The surface this nanobody covers on its target, a class I SAM-dependent methyltransferase from Flavobacterium sp., consists of a helical face and a neighbouring strand. All structures and binding outcomes here come from computation, not from measurement.

Target sequence: MKNTIRWIKKKFSWNLKYFQGKWKFMETENIRYESIYKLINVKDTKYAILDLGCGYGTLLKYFKKEDYSNYLGVDLSNYVISKAKKRNYLKSDFLSYNIQKFTPQTKFDVIIFNEVIYYLDNPLKELVRYSNYLNEGGFIIISIFGVREDLIEQFKEKLNLESHVTIKKDDRLIWGLSKFTKKI

Starting nanobody: QVQLQESGGGLVQAGGSLRLSCAASGNVSSIATYGWYRQAPGKERELVASITSSGITNYADSVKGRFTISRDNAKNTVYLQMNSLKPEDTAVYYCAANSYTIETIGPLLDVTYDYWGQGTQVTVSS

In silico complex, binder last:
Amino acid sequence: MKNTIRWIKKKFSWNLKYFQGKWKFMETENIRYESIYKLINVKDTKYAILDLGCGYGTLLKYFKKEDYSNYLGVDLSNYVISKAKKRNYLKSDFLSYNIQKFTPQTKFDVIIFNEVIYYLDNPLKELVRYSNYLNEGGFIIISIFGVREDLIEQFKEKLNLESHVTIKKDDRLIWGLSKFTKKI
Amino acid sequence: QVQLQESGGGLVQAGGSLRLSCAASGNVSSIATYGWYRQAPGKERELVASITSSGITNYADSVKGRFTISRDNAKNTVYLQMNSLKPEDTAVYYCAANSYTIETIGPLLDVTYDYWGQGTQVTVSS
């Protein structure tokens, strides 16, 4: 009887620690997505959005329907894309494709490299290529886990860095977020 | 687990100055970034200034050049020096804090903060 009660209390304590850890991880992901949304700084204009490395389309949780005219999410994983489609986000389309081979069929106001640019064979080449699909006044958001100042300095040679945000928690969950515009 | 207490609000004439203070208590070692928010009657709350643990500051355009945020880590206190006050600065001012270190080059980033004070009223008369 006493050993059973201690086992139940120990199991409850373990479940609580797991829940608290999951909450902290979720809070860290929330701050990254909220920061991307705030860096976009939606005004009265409805944006056409291209989300490269879109995952489950989680970024759209932070948007109001009036913030965008259309959203295209691209991710390599068929599984992830099928799950994203089931979320039924308004004015959204999702495509399973390799972003290094993908050719946009239209231009966008915002193009996001969503935790994907550091996996590409030539990050600078792809950044410049995608910048040609920006509408006038459009911009690129880059989200990078970790501090990749080497990449950011390369990108600054070809594009204008308008904003850069570094988010740290316990030195292990560091996000670098950058907003770039085309050079005139 | 963190408590924030504002002080220094009050009535001041246009063109005057006020200094707000925010004392932090509890698990203050977890605080990385402080922010000052304000909310005027009938308006949405807005972030007006932030300061990181490394001392990087950011300001809303509406207060740039007039407001200065600073922190005293020994006292666990953050300050907002408000100069050249205008009637439009009339609001309840809230101290807020995050456990994240958020450093921005460029426009102020108005993200959700973890901890909040109860607010202090600032009234600027013409």

Residues are numbered sequentially along each chain, not by an antibody scheme. The binder's CDR3 runs along target strand residues H164 to K168 and reaches the helix at I31, E34, S35 and K38. Each mutant is made from the incumbent, the best design so far, and compared with it.

## Mutant 1

Problem: True or false: S54R, in CDR2, is predicted to bind less tightly than the incumbent.

Solution: False; predicted binding is roughly equal. Neither serine nor arginine holds a steady target contact here, though binder V111 loses its packing on target I31. The starting design stays.

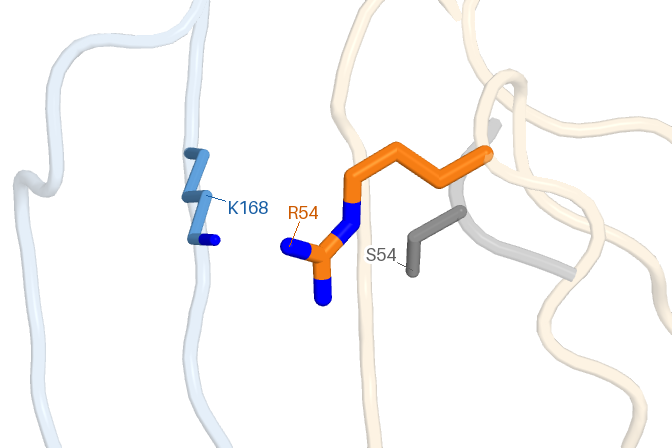
S54R near target K168, with the old side chain gray, the new one orange and target residues blue. In every panel, a dashed line is a polar contact in that particular model; a bond that most other predictions lack is treated as absent in the text.

## Mutant 2

Problem: Is predicted binding worse or better with D110E/T112D?

Solution: Far worse, with no reliable pose. In the incumbent, D110 only grazes target K38, while T112 hydrogen-bonds to target E34. An aspartate there may repel that glutamate, though the two mutations cannot be separated.

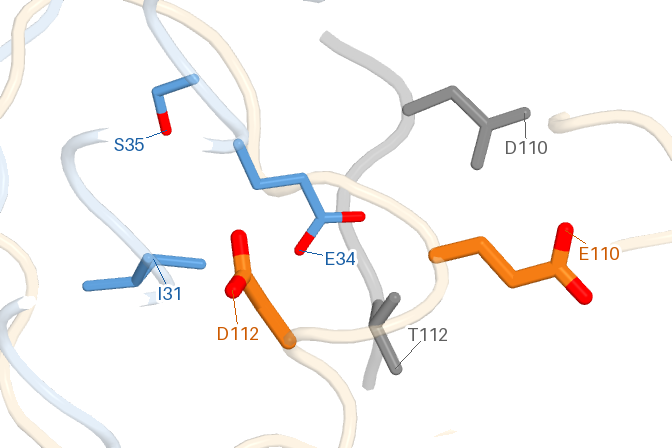
D110E/T112D laid onto the incumbent's pose, with target I31, E34 and S35.

## Mutant 3

Problem: What would you expect from S54R/T101Q/E103W?

Solution: Expect stronger binding. Binder positions 101 and 103 keep their backbone hydrogen bonds to target K168 and T166, and W103 adds packing on T166. Binder I102 gains target V165 and I167, while V111 loses I31. R54 lies near the like charge of target K168 and made little difference alone, so better packing along the strand is the likelier cause. All three mutations carry forward.

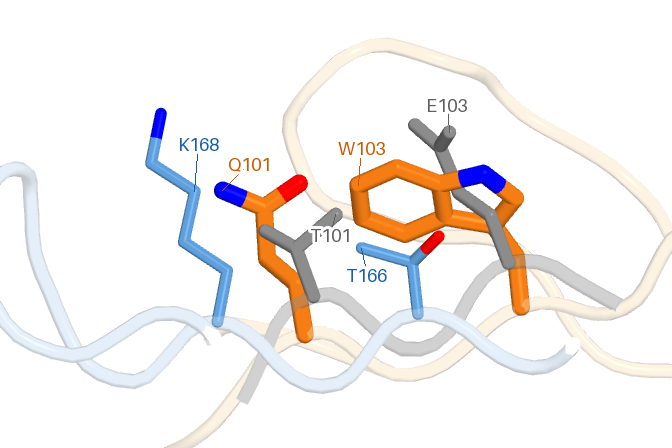
T101Q and E103W beside target T166 and K168.

## Mutant 4

Problem: True or false: N98L weakens predicted binding.

Solution: False; the modelled binding is far tighter. N98 has no lasting target contact, whereas leucine packs on target I31, and binder Y100 gains packing on target I167. A nonpolar side chain probably helps bury this hydrophobic patch. This mutant becomes the incumbent.

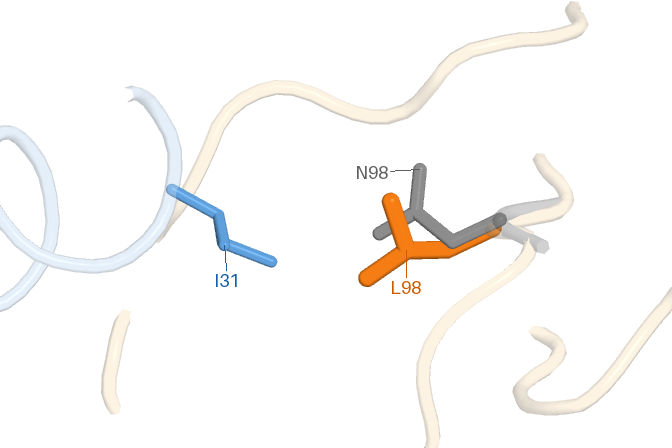
N98L beside target I31.

## Mutant 5

Problem: Does I105L make computed binding worse or better?

Solution: Neither; it is about unchanged. Both residues hydrogen-bond to target H164 backbone to backbone, which a similar side chain can plausibly leave undisturbed. The incumbent keeps I105.

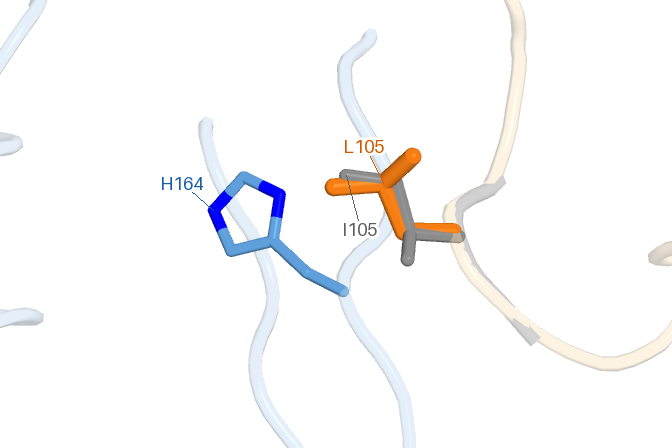
I105L beside target H164.

## Mutant 6

Problem: What should happen to binding with Y100L?

Solution: Expect much weaker binding. Y100 rests against target I31, I167 and K169, between helix and strand. With leucine the binder finds no dependable pose, perhaps because a shorter, branched side chain cannot replace the flat ring.

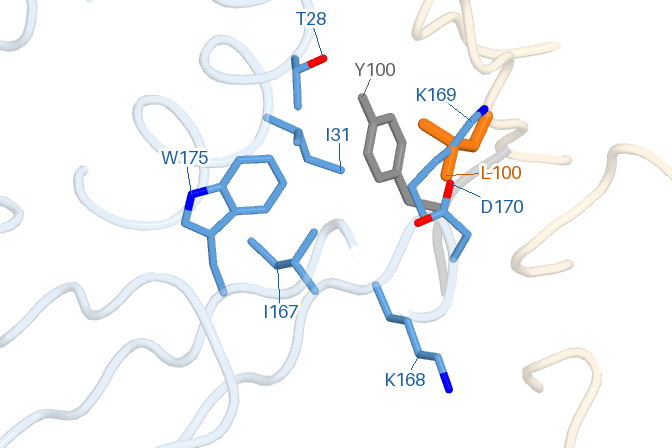
Y100L laid onto the incumbent's pose, with target I31, I167 and K169.

## Mutant 7

Problem: True or false: I105Y/L109Y/D110E is predicted to bind less tightly.

Solution: True, by a wide margin, and its pose is uncertain. In the incumbent, I105 pairs with target H164, L109 nestles against target S35, K38, L39 and V165, and D110 brushes target K38. Tyrosine may be too bulky at 109, but any of the mutations could contribute.

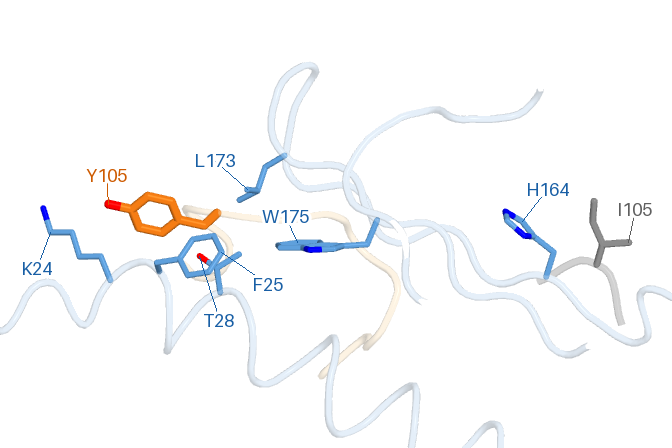
I105Y laid onto the incumbent's pose, with target F25, H164 and W175.

## Mutant 8

Problem: Is modelled binding worse or better with S99T/T104N/I105M?

Solution: Much worse. The pose moves, and S99's hydrogen bond to target K169, T104's packing on target V165 and I105's backbone bond to target H164 all disappear. The new residues make no steady contacts, suggesting that the strand pairing has slipped, with no single mutation clearly responsible.

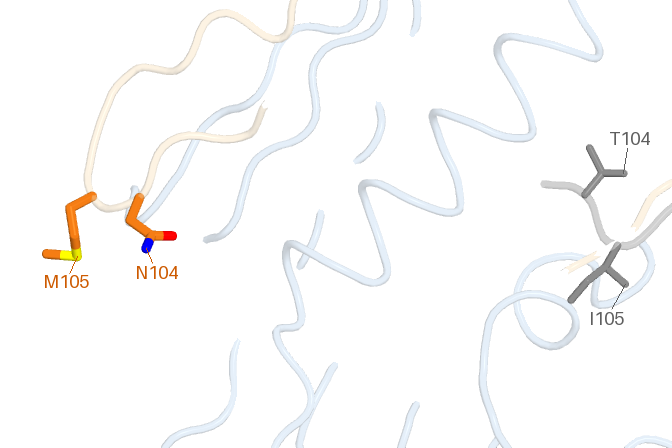
T104N and I105M, with the incumbent laid onto the new pose and no target residue close enough to draw.

## Mutant 9

Problem: What would you expect from G106N/D110Y/T112K?

Solution: Expect far weaker binding, without a trustworthy pose. G106 lightly touches target E162 and S163, D110 skims target K38, and T112 hydrogen-bonds to target E34. Lysine might seem a good partner for that glutamate, but any benefit is hidden in a combination that enlarges all three residues.

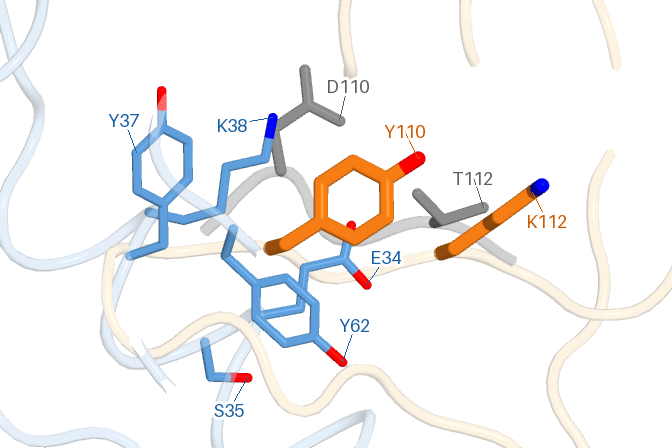
D110Y and T112K laid onto the incumbent's pose, with target E34, Y37 and K38.

## Mutant 10

Problem: True or false: Y100W/W103L/I105R lowers predicted affinity.

Solution: True, and sharply; no convincing pose emerges. The mutations replace the tyrosine against target I31, I167 and K169, shrink the side chain covering target T166, and put a charge beside target H164. Any of these could disrupt the fit.

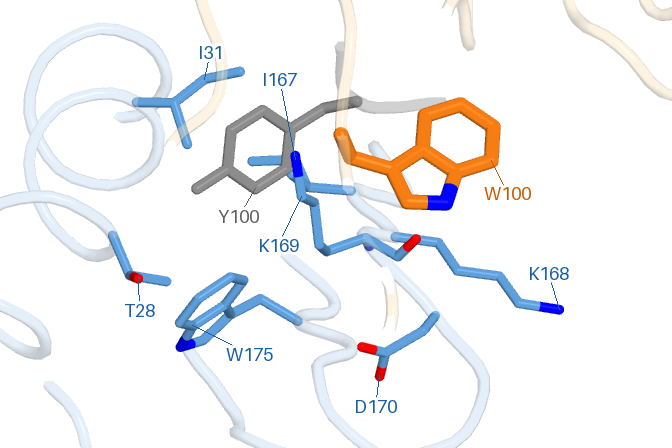
Y100W laid onto the incumbent's pose, with target I31, I167 and K169.

## Mutant 11

Problem: Is predicted binding worse or better with Y100F?

Solution: Far worse, with no reliable pose, although only a hydroxyl is removed. The incumbent's packing on target I31, I167 and K169 does not explain this. In the starting design Y100 also hydrogen-bonds to the backbone of target E27, hinting that its polar tip matters.

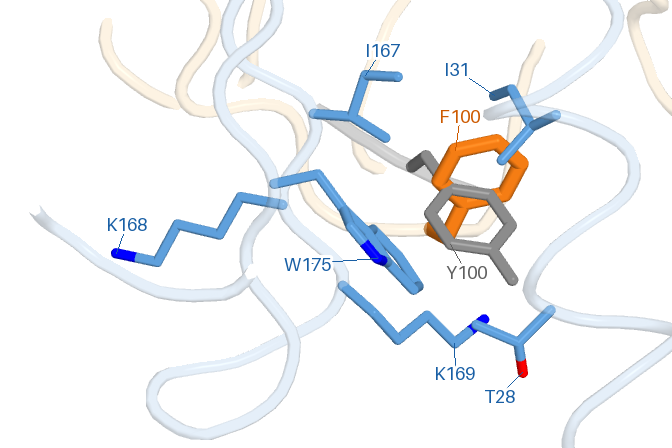
Y100F laid onto the incumbent's pose, with target T28, I31, I167 and K169.

## Mutant 12

Problem: What would R54S/T104D do to binding?

Solution: Expect it to weaken greatly. Serine removes the like charge near target K168, and D104 packs on target V165 just as threonine does. Since the swap at 54 made little difference in mutant 1, suspicion falls on aspartate, whose charge is costly to bury against a valine.

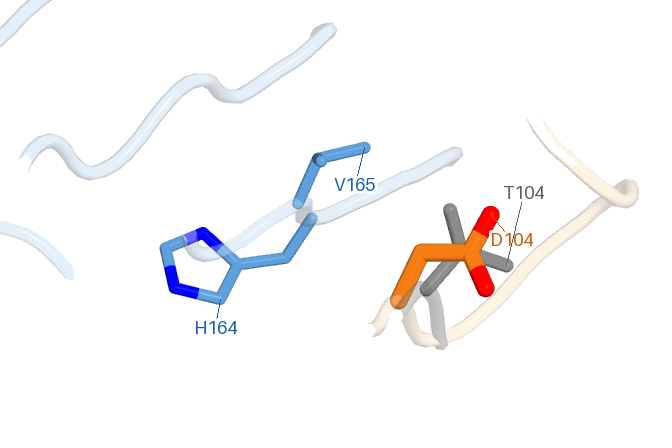
T104D beside target H164 and V165.

## Mutant 13

Problem: True or false: I102K/I105V is predicted to bind less tightly.

Solution: True, far less, and the binder cannot be placed with confidence. I102 packs on target V165 and I167, a nonpolar surface that probably suits lysine poorly. Valine is a milder change beside target H164, but its effect is not isolated.

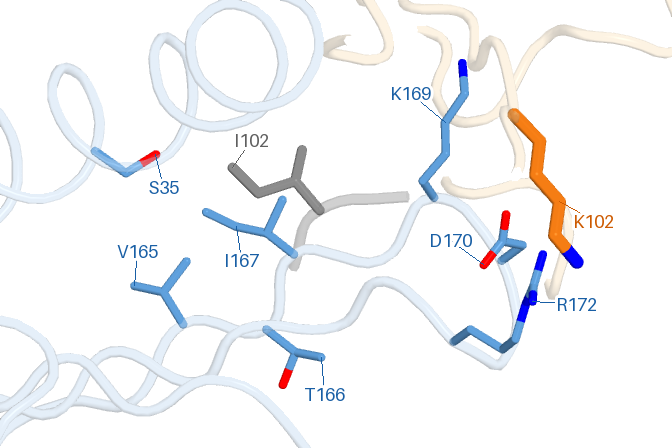
I102K laid onto the incumbent's pose, with target V165, I167 and K169.

## Mutant 14

Problem: Does Y100M make computed binding worse or better?

Solution: Much worse. The binder shifts, and methionine keeps target I31 but loses I167 and K169. Together with the leucine and phenylalanine results, this suggests that hydrophobicity alone is not enough here.

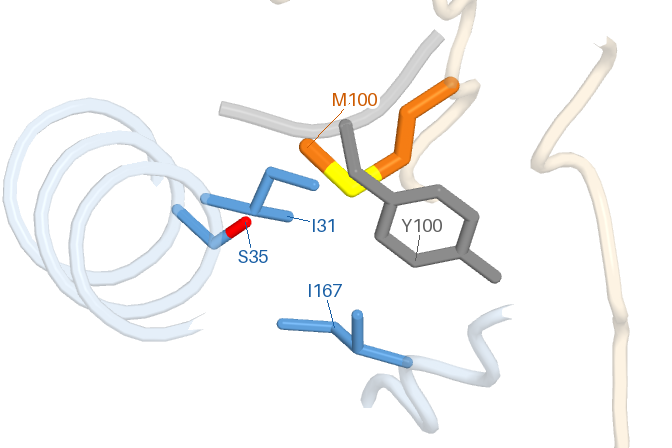
Y100M with target I31, S35 and I167, the incumbent laid onto the new pose.

## Mutant 15

Problem: What would you expect from G106M?

Solution: Expect far weaker binding, with no settled pose. G106 makes only glancing contact with target E162 and S163. The loop may need glycine's backbone freedom or lack room for a side chain, either of which would also fit mutant 9.

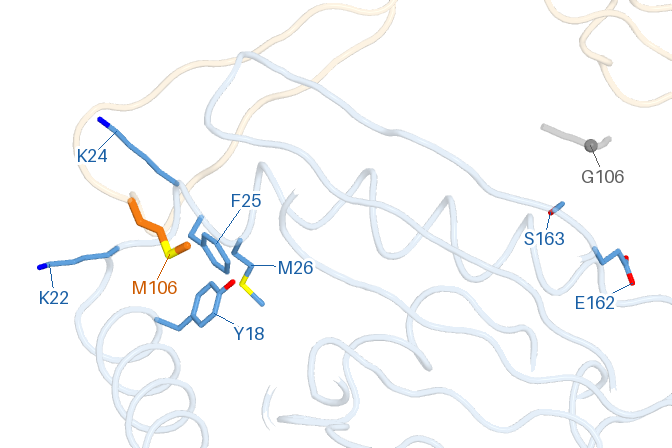
G106M laid onto the incumbent's pose, with target F25, E162 and S163.

## Mutant 16

Problem: True or false: A32G/L108P weakens predicted binding.

Solution: False; the prediction is tighter binding. Neither position, 32 in CDR1 or 108 in CDR3, touches the target steadily before or after. Binder I105 gains packing on target H164, while L109 loses target L39. Proline might stiffen CDR3 in a useful shape, but the contacts do not settle the cause. Both mutations carry forward.

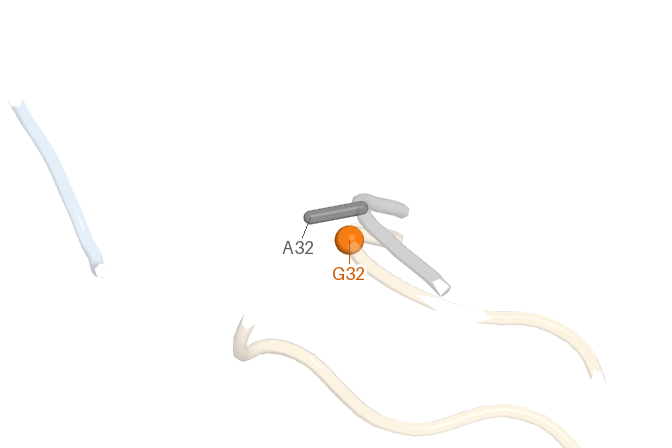
A32G, with no target residue close enough to draw.

## Mutant 17

Problem: Is modelled binding worse or better with Y100G?

Solution: Far worse, and no dependable pose remains. In this incumbent, Y100 hydrogen-bonds to target E29 as well as packing on I31, I167 and K169. Glycine offers neither ring nor hydroxyl, and presumably leaves a gap.

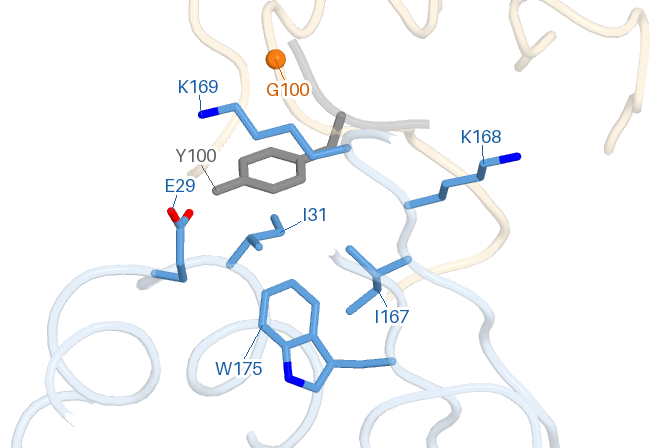
Y100G laid onto the incumbent's pose, with target E29, I31, I167 and K169.

## Mutant 18

Problem: What would you expect from L98N/Q101T/W103E, which restores three starting residues?

Solution: Expect much weaker binding. The backbone bonds to target K168 and T166 survive, but position 98 loses its now light touch on target I31, and 103 its packing on T166. Binder I102 loses target V165 and I167, and Y100 its bond to target E29. Binder S99 regains target K169 and L109 regains L39, apparently too little to compensate. Backbone pairing seems to need packing around it.

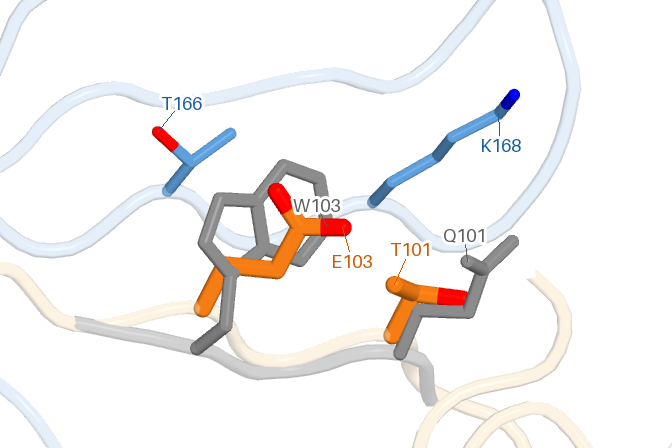
Q101T and W103E beside target T166 and K168.

## What this target wants

The best design is mutant 16, which carries A32G/S54R/N98L/T101Q/E103W/L108P and is predicted to bind far more tightly than the start, with a confidently modelled interface.

Final nanobody: QVQLQESGGGLVQAGGSLRLSCAASGNVSSIGTYGWYRQAPGKERELVASITSRGITNYADSVKGRFTISRDNAKNTVYLQMNSLKPEDTAVYYCAALSYQIWTIGPPLDVTYDYWGQGTQVTVSS

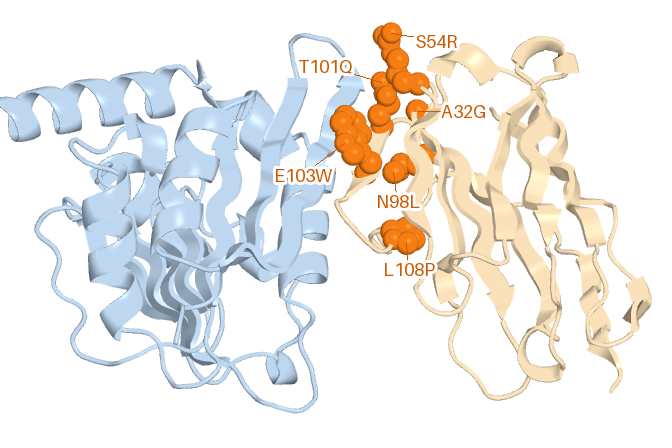
The final complex, target pale blue and binder pale orange, with side chains that differ from the start as orange spheres.

The predictions favor a CDR3 whose backbone at 101, 103 and 105 pairs with target K168, T166 and H164, supported by side-chain packing. That means leucine at 98 near target I31, isoleucine at 102 on V165 and I167, threonine at 104 on V165, and isoleucine or leucine at 105. Position 100 calls for tyrosine, apparently for both ring and hydroxyl. Against the target helix, the favored design keeps L109 and V111 for packing, with D110 and T112 hydrogen-bonding to K38 and E34. Q101 with W103, and G32 with P108, are supported only in combination.

The predictions argue against replacing Y100 or enlarging G106. Less certainly, since these changes come in groups, they discourage charge at 102, 104 or 112 and extra bulk at 109.